Design review of a minibinder against CcmA

The target was the cell shape determination protein CcmA from Bacillota, or possibly one domain of it.

Target sequence: MAFGKKKEEVNFEKVETLIGVGTHIQGVISSQGTIRVDGTFSGEIKTQGDLVIGDSGAIEANIEARNVLVAGEIKGNLQVKGKIEITPSGKVIGDIKVKNLIVDEGATFKGSCLMDTGQAKTSAKPNIDEAAK

Starting binder sequence: SFPREIGDRARERMLARLRAAGDPAREERMRLLAEILGSVVSNNVAEFPDAEPHAAAILRIVDDFLDKVPTPRDFNRHLPGMAERIAAYLRSQ

Backbone model:
């Protein structure tokens, strides 16, 4: 498969879960698909797919996702396998682990970022001291 | 700690380059990116307990990155590669 078009953004084509404006949920979401939040959510989100926070959306949660697009507000820690994009209206407060962080002009981010360099963690990492000490 | 110190030094190198360019509006717009740079360097270095002797090499990687980053778009494009170069270098030591 040619990577002729580079990975440009979170794909909205298969939204499996929509939390609409005016909806308020506390709990745990576990999904394999793409989740869009335009309302409020607190708790934990784990998905194999993408997470989209619309400009009206507000999340206070620990998040695990493939890619994340932030046009609204997130408070919490994000563990993202691919890309986080914070749009001009987006705000993230918390700590991020991610392969690619895109911060658009106007975006707000407060916290720390660890770039996931797991590609370089091939079998050439025999150092047991970091795991055992 | 060394990871925080080296992250602060990376951030300051970016800010110094922005000041030297003489465009205060650009410097203001890119301040968040400098903070992110510092955080990325600090956190990625923190994964390697014996990184302090390699400060000069780490900062050289940061400088190479900054040479390619005149705009926020270039920053976004090259940041993952810089983080990977730091990790690859430190792992090889």
């Amino acid at each position: 498969m040619a990577f002729g078009k580079k990975k440009e953004e979170v794909n909205f084509e298969k939204v499996e879960t929509l939390i609409g404006v005016g909806t308020h949920i506390q709990g745990v979401i576990s999904s394999q698909g793409t989740i869009r939040v335009d309302g409020t959510f607190s708790g934990e989100i784990k998905t194999q797919g993408d997470l989209v926070i619309g400009d009206s959306g507000a999340i206070e949660a620990n998040i695990e996702a493939r890619n994340v697009l932030v046009a609204g507000e997130i408070k919490g820690n994000l563990q993202v396998k691919g890309k986080i994009e914070i749009t001009p209206s987006g705000k993230v407060i918390g700590d991020i682990k991610v392969k690619n962080l895109i911060v658009d002009e106007g975006a707000t981010f407060k916290g720390s970022c660890l770039m996931d360099t797991g590609q370089a963690k091939t079998s050439a990492k025999p150092n047991i001291d970091e795991a055992a000490k | 700690s060394f990871p925080r110190e080296i992250g602060d030094r990376a951030r300051e190198r970016m800010l110094a380059r922005l000041r030297a360019a003489g465009d205060p509006a650009r410097e203001e717009r890119m301040r968040l990116l400098a903070e992110i740079l510092g955080s990325v360097v600090s956190n990625n270095v923190a994964e390697f307990p014996d990184a302090e002797p390699h400060a000069a090499a780490i900062l050289r990687i940061v400088d190479d990155f900054l040479d390619k980053v005149p705009t926020p778009r270039d920053f976004n494009r090259h940041l993952p590669g810089m983080a990977e170069r730091i990790a690859a270098y430190l792992r090889s030591q």

All structures and binding outcomes described here were predicted by computation, and none was measured in an experiment.

The first mutant of the starting design was N76R+L79F+E84H, all in the binder's fourth helix. N76 had rested against target I102 and hydrogen-bonded to the backbone of target V103, while L79 had touched target M115 and E84 target T117. The mutant was expected to reduce affinity sharply, and it could not be placed reliably on the target. Losing the hydrogen bond or crowding the interface with larger side chains may have been responsible.

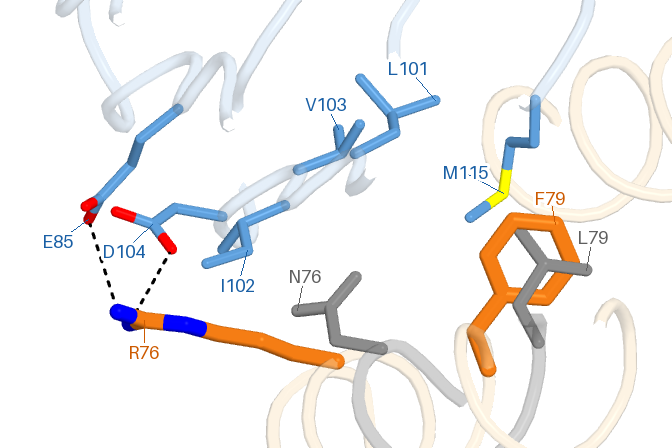
N76R and L79F near target I102, V103 and M115, with old side chains in gray, new ones in orange and target residues in blue, as in all the close-ups. Throughout, dashed lines are the polar contacts of just the one model drawn; the text follows the consensus of the predictions, so the two can differ.

L32R+E47Y+F48I changed two residues of the second helix and one in the following loop. L32 had lain against target F109 and E47 against target L114, and F48 had made no lasting contact. This combination was computed to be highly unfavorable, with no dependable bound structure. A charged arginine would plausibly suit the phenylalanine less well than leucine did, though its effect was not isolated.

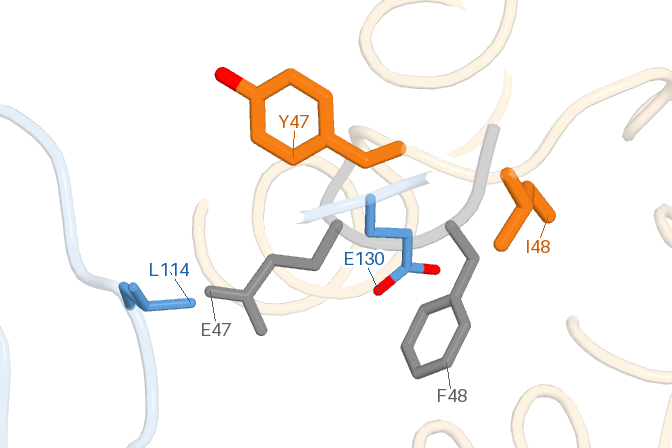
E47Y and F48I, overlaid on the earlier design's pose, with target L114 and E130.

I36M+N76I altered both contacting helices. I36, in the second, had nestled among target L101, V103 and F109, and N76 had supplied the hydrogen bond to target V103. A large reduction in affinity was expected, and the binding mode was uncertain. Isoleucine has no side-chain group for that bond, and flexible methionine may have filled the hydrophobic patch less snugly.

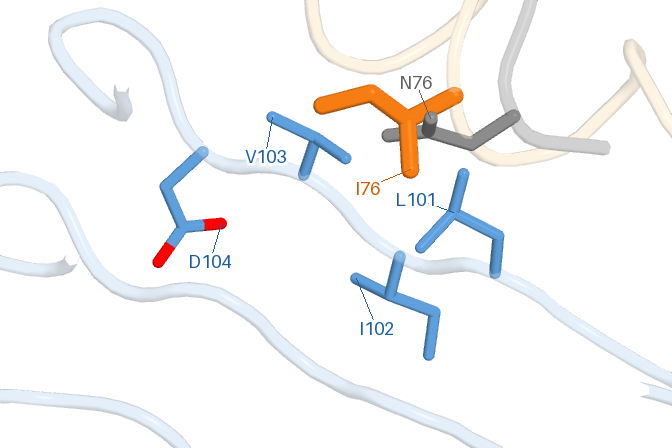
N76I beside target L101, I102, V103 and D104.

In S39H+N43E+L79I, the first two changes replaced second-helix residues that had each hydrogen-bonded to the backbone of target C113. N43 had also touched target C113 and L114, and L79 had met target M115. The computed effect was strongly unfavorable, leaving no trustworthy model of the complex. Small, neutral polar groups probably suited this strand's backbone better than a bulky ring or a negative charge.

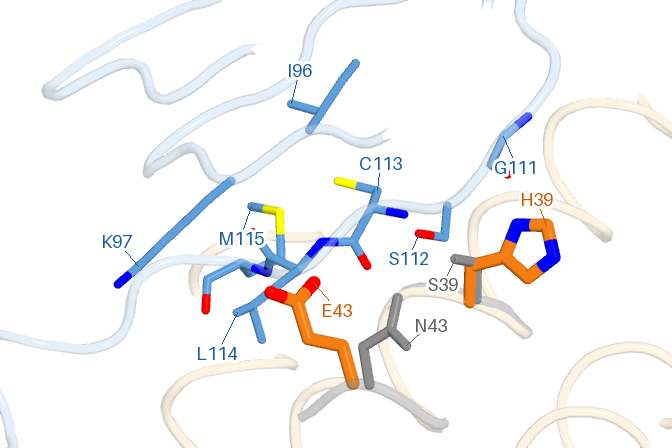
N43E and S39H, overlaid on the earlier design's pose, along target S112, C113 and L114.

N43V+E47P replaced the two second-helix residues next to target L114, including the asparagine bonded to target C113. It was expected to reduce affinity greatly, and no convincing bound arrangement emerged. Valine could not have kept the side-chain hydrogen bond, and proline may have distorted the end of the helix.

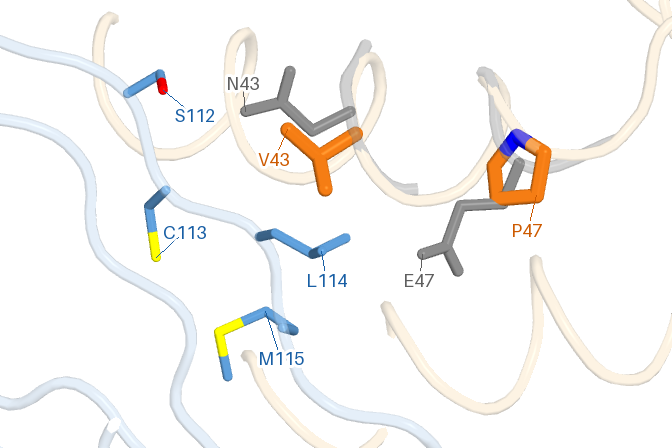
N43V and E47P, overlaid on the earlier design's pose, near target C113 and L114.

P72V changed a fourth-helix residue that had had no regular contact with the target. Affinity was expected to stay about the same, so the starting design remained the best design so far. V72 reached target E105 while binder R29 lost its close packing with that residue, perhaps an even exchange.

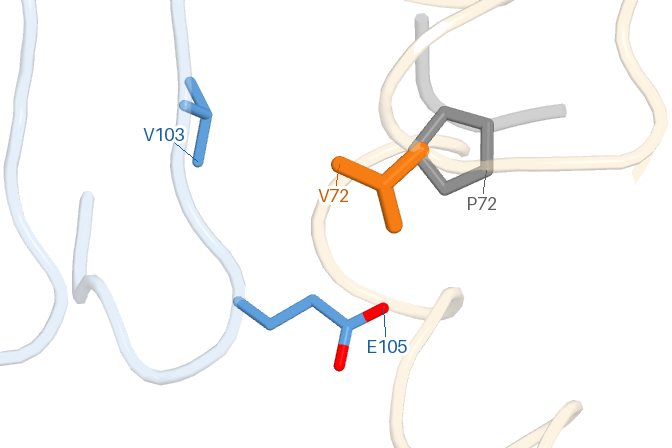
P72V with target V103 and E105.

N44L+P72V paired that valine with a change in the second helix, where N44 had hydrogen-bonded to the backbone of target M115. The pair was computed to be favorable and became the best design so far. L44 only grazed target T117, and V72 again met target E105. Binder L32 gained contact with target T108, while R29 lost its packing with target E105 and E47 with target L114. Since P72V alone had been neutral, N44L probably made the difference, at least alongside V72. Leucine favors a helix more than asparagine does, which may have helped, but the contacts did not explain the gain.

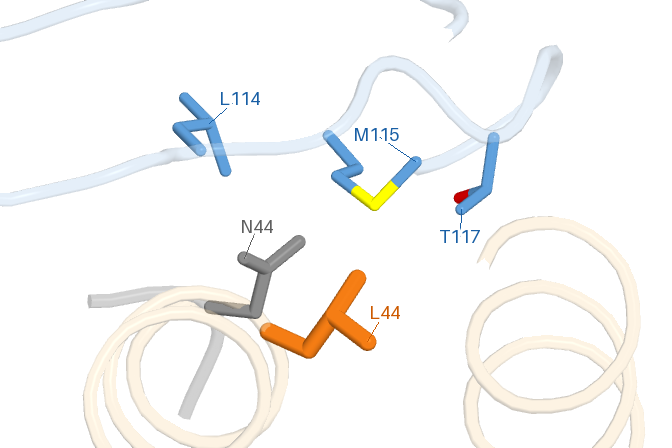
N44L next to target L114, M115 and T117.

R73K, made on this new background, exchanged a fourth-helix arginine that had not engaged the target. It was computed to be roughly neutral and was not kept. The lysine also made no lasting contact, and it preserved the charge.

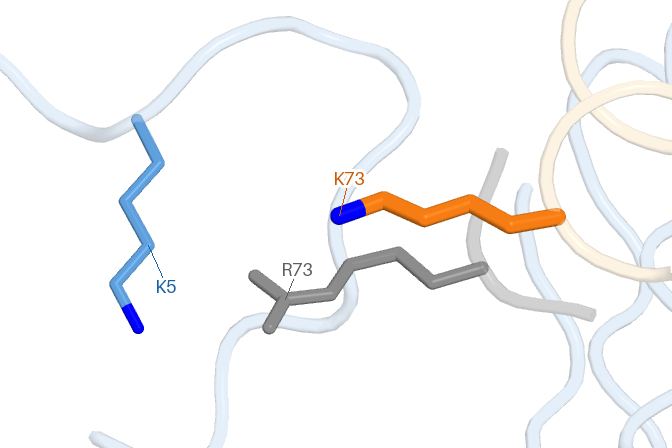
R73K with target K5.

L32W+I36V+V40D changed three hydrophobic residues along the second helix. L32 had touched target T108 and F109, I36 had touched target L101, V103 and F109, and V40 had touched target C113 and M115. The mutant was expected to reduce affinity severely, and its position on the target was unresolved. Burying aspartate against nonpolar side chains was a plausible cause, although the larger tryptophan and smaller valine could also have spoiled the fit.

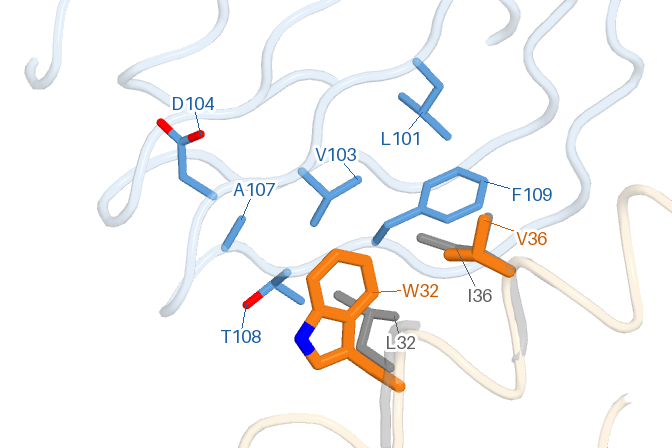
L32W and I36V, overlaid on the earlier design's pose, near target L101, V103 and F109.

P80Q replaced a fourth-helix proline that had sat against target N100 and M115. This change was expected to enhance affinity and was carried forward. Q80 kept both contacts, and binder E84 regained its contact with target T117. Glutamine restored a backbone NH and may have made the helix more regular, while offering a polar tip beside the target's asparagine.

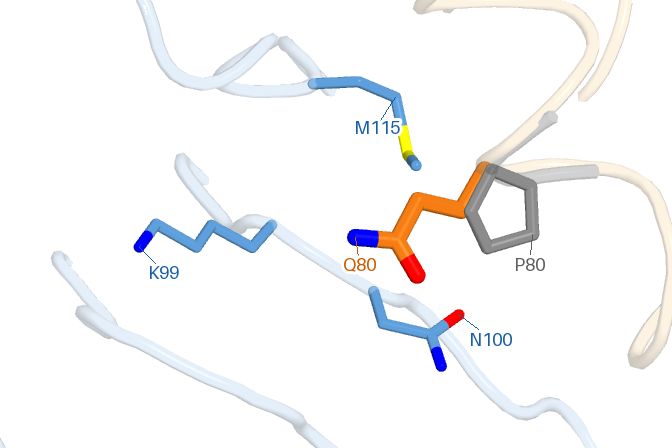
P80Q near target K99, N100 and M115.

P49L+N76A combined a change at a loop proline that had stayed clear of the target with removal of the amide bonded to target V103. The result was computed to be very unfavorable. A76 still touched target I102 but lacked the hydrogen bond, whose loss was the likelier cause, though the loop change could not be excluded. New contacts from L49 to target S123 and from binder F48 to target A120 evidently did not compensate.

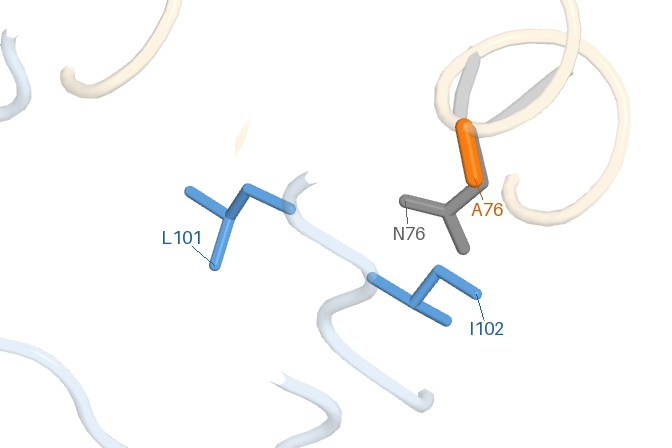
N76A near target L101 and I102, with the old binder overlaid on the new pose.

L79F+Q80S+M82L lay entirely in the fourth helix. L79 had contacted target M115, Q80 had contacted target N100 and M115, and M82 had had no consistent partner. Reduced affinity was expected. F79 stayed against target M115, S80 hydrogen-bonded to target N100 but no longer reached M115, and L82 remained uninvolved. Binder R91 gained a bond to the backbone of target Q119, while E84 lost target T117. The new hydrogen bonds may not have repaid the lost packing.

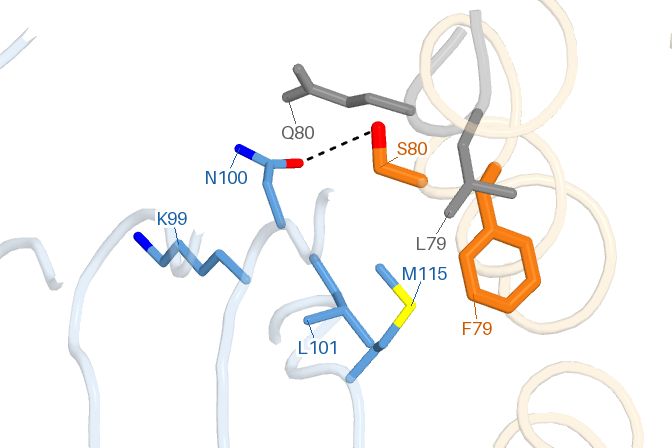
Q80S and L79F with target N100, L101 and M115.

E27A+A34V+V40A made three changes in the second helix, where only V40 of the three had touched the target, at C113 and M115. Little change in affinity was expected, and the mutant was set aside. A40 just brushed its two partners, the other new residues made no regular contact, and binder Q80 lost target M115. A smaller side chain at 40 seemed tolerable, unless the other changes had masked a cost.

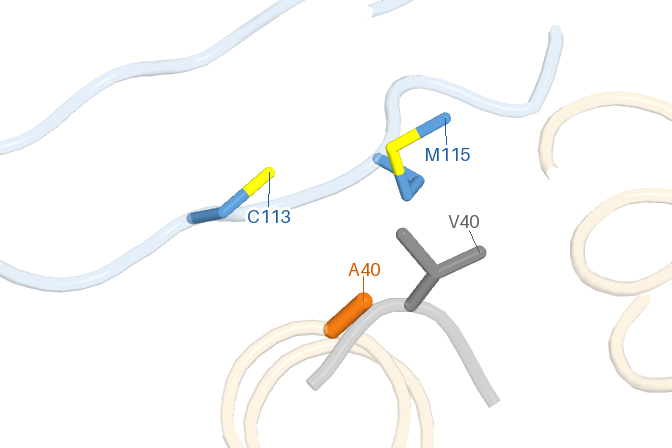
V40A facing target C113 and M115.

N76F+E84Q replaced the asparagine at target I102 and V103 and the glutamate at target T117. It was computed to be unfavorable. F76 spread across target L101, I102 and V103 without the hydrogen bond, and Q84 still touched target T117. Binder S39 gained contact with target S112, but R29 lost its salt bridge to target E105 and L33 lost target V103. The ring may have shifted the binder, and its added hydrophobic contact apparently could not stand in for the amide.

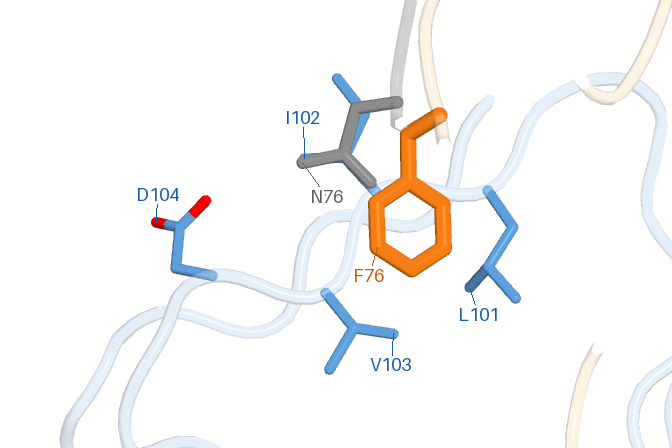
N76F alongside target L101, I102 and V103.

L44V+Q80H revisited two positions changed earlier. L44 had lightly touched target L114, M115 and T117, and Q80 had leaned on target N100 and M115. This mutant was expected to reduce affinity. V44 made no lasting contact, while H80 touched target K99 and N100 and bonded to the K99 backbone, but left M115. Either that loss or valine's weaker preference for helices could have accounted for the outcome.

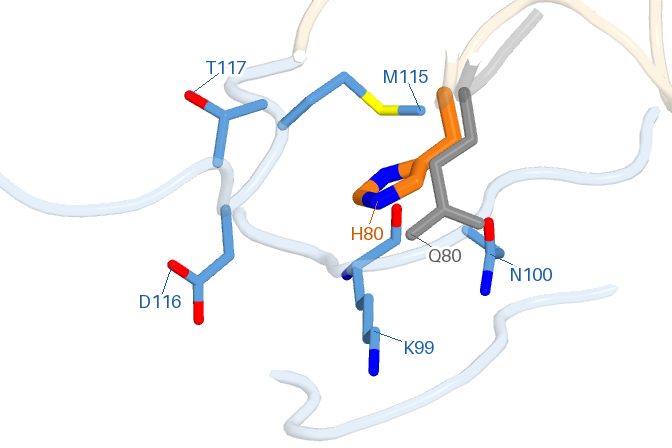
Q80H near target K99, N100 and M115.

L33P+H54Y+P70G changed a second-helix leucine that had touched target V103, along with two loop residues that had not engaged the target. The combination was computed to be favorable and became the best design so far. None of the new residues made a lasting contact, but binder R29 regained its packing with target E105, and R91 bonded to the backbone of target T117. A small rearrangement of the binder may have been responsible. No single change could be credited, least safely a proline within a helix.

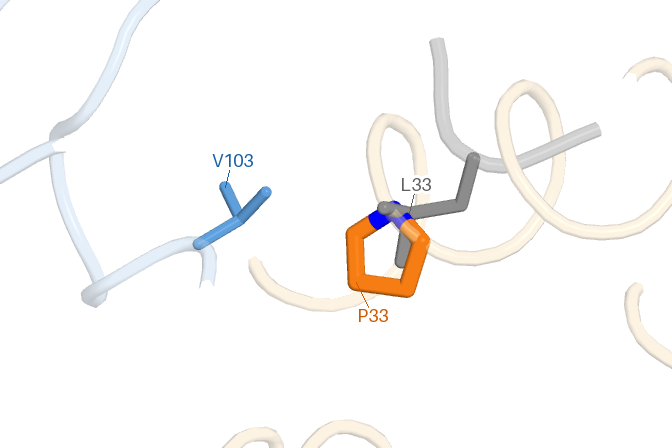
L33P with target V103.

V40Y changed only the valine facing target C113 and M115. Its computed effect was strongly unfavorable. Y40 touched both residues and also target L101, while binder I36 gained target C113 and E84 moved from target T117 to M115. Binder L79 lost target M115, and R91 lost its bond to the T117 backbone. The tyrosine was probably too large for this site and displaced the fourth helix.

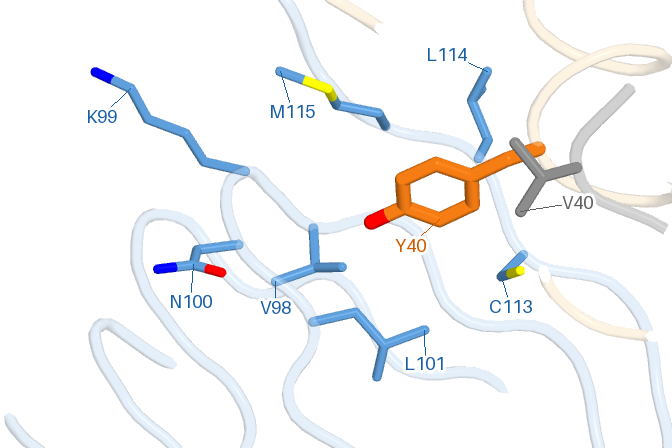
V40Y among target L101, C113 and M115.

The best design overall carried L33P+N44L+H54Y+P70G+P72V+P80Q. It was expected to enhance affinity greatly over the start, and its interface was modelled with confidence.

Final binder sequence: SFPREIGDRARERMLARLRAAGDPAREERMRLPAEILGSVVSNLVAEFPDAEPYAAAILRIVDDFLDKVGTVRDFNRHLQGMAERIAAYLRSQ

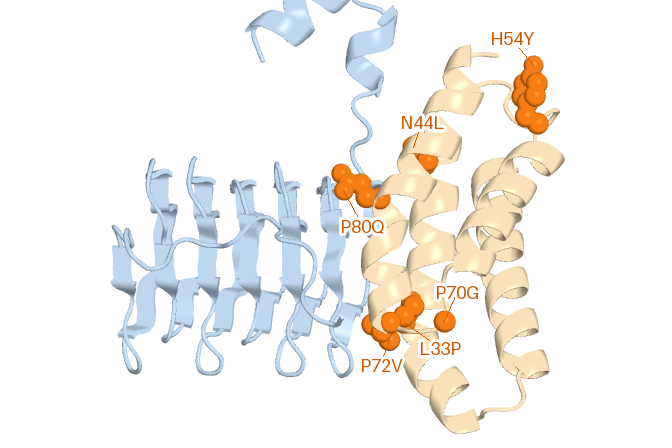
The whole final complex, with the target in pale blue, the binder in pale orange and the side chains that differ from the start as orange spheres.

The predictions favored two helices that covered the target's hydrophobic strand residues and hydrogen-bonded to the strand backbones. Binder L32 and I36 supplied aliphatic side chains for the patch of target L101, V103 and F109, while V40, L79 and A83 surrounded target M115. Position 40 appeared to need a small nonpolar residue. Small, neutral polar side chains suited the backbone sites, with S39 and N43 bonding to target C113 and N76 to target V103. Every mutant that replaced one of these three was computed to be unfavorable, although each carried other changes too.

Around this core, the favored design had R29 paired with target E105, E47 against target L114, and E84, A87 and R91 at target T117. Glutamine was preferred to proline at 80, where it finally touched target K99, N100 and M115 and bonded to the K99 backbone. Leucine was favored over asparagine at 44 despite making little contact. The predictions argued against a large ring at 40 and, less directly, against charges on the hydrophobic face or trading the hydrogen bonds to target C113 and V103 for more nonpolar contact.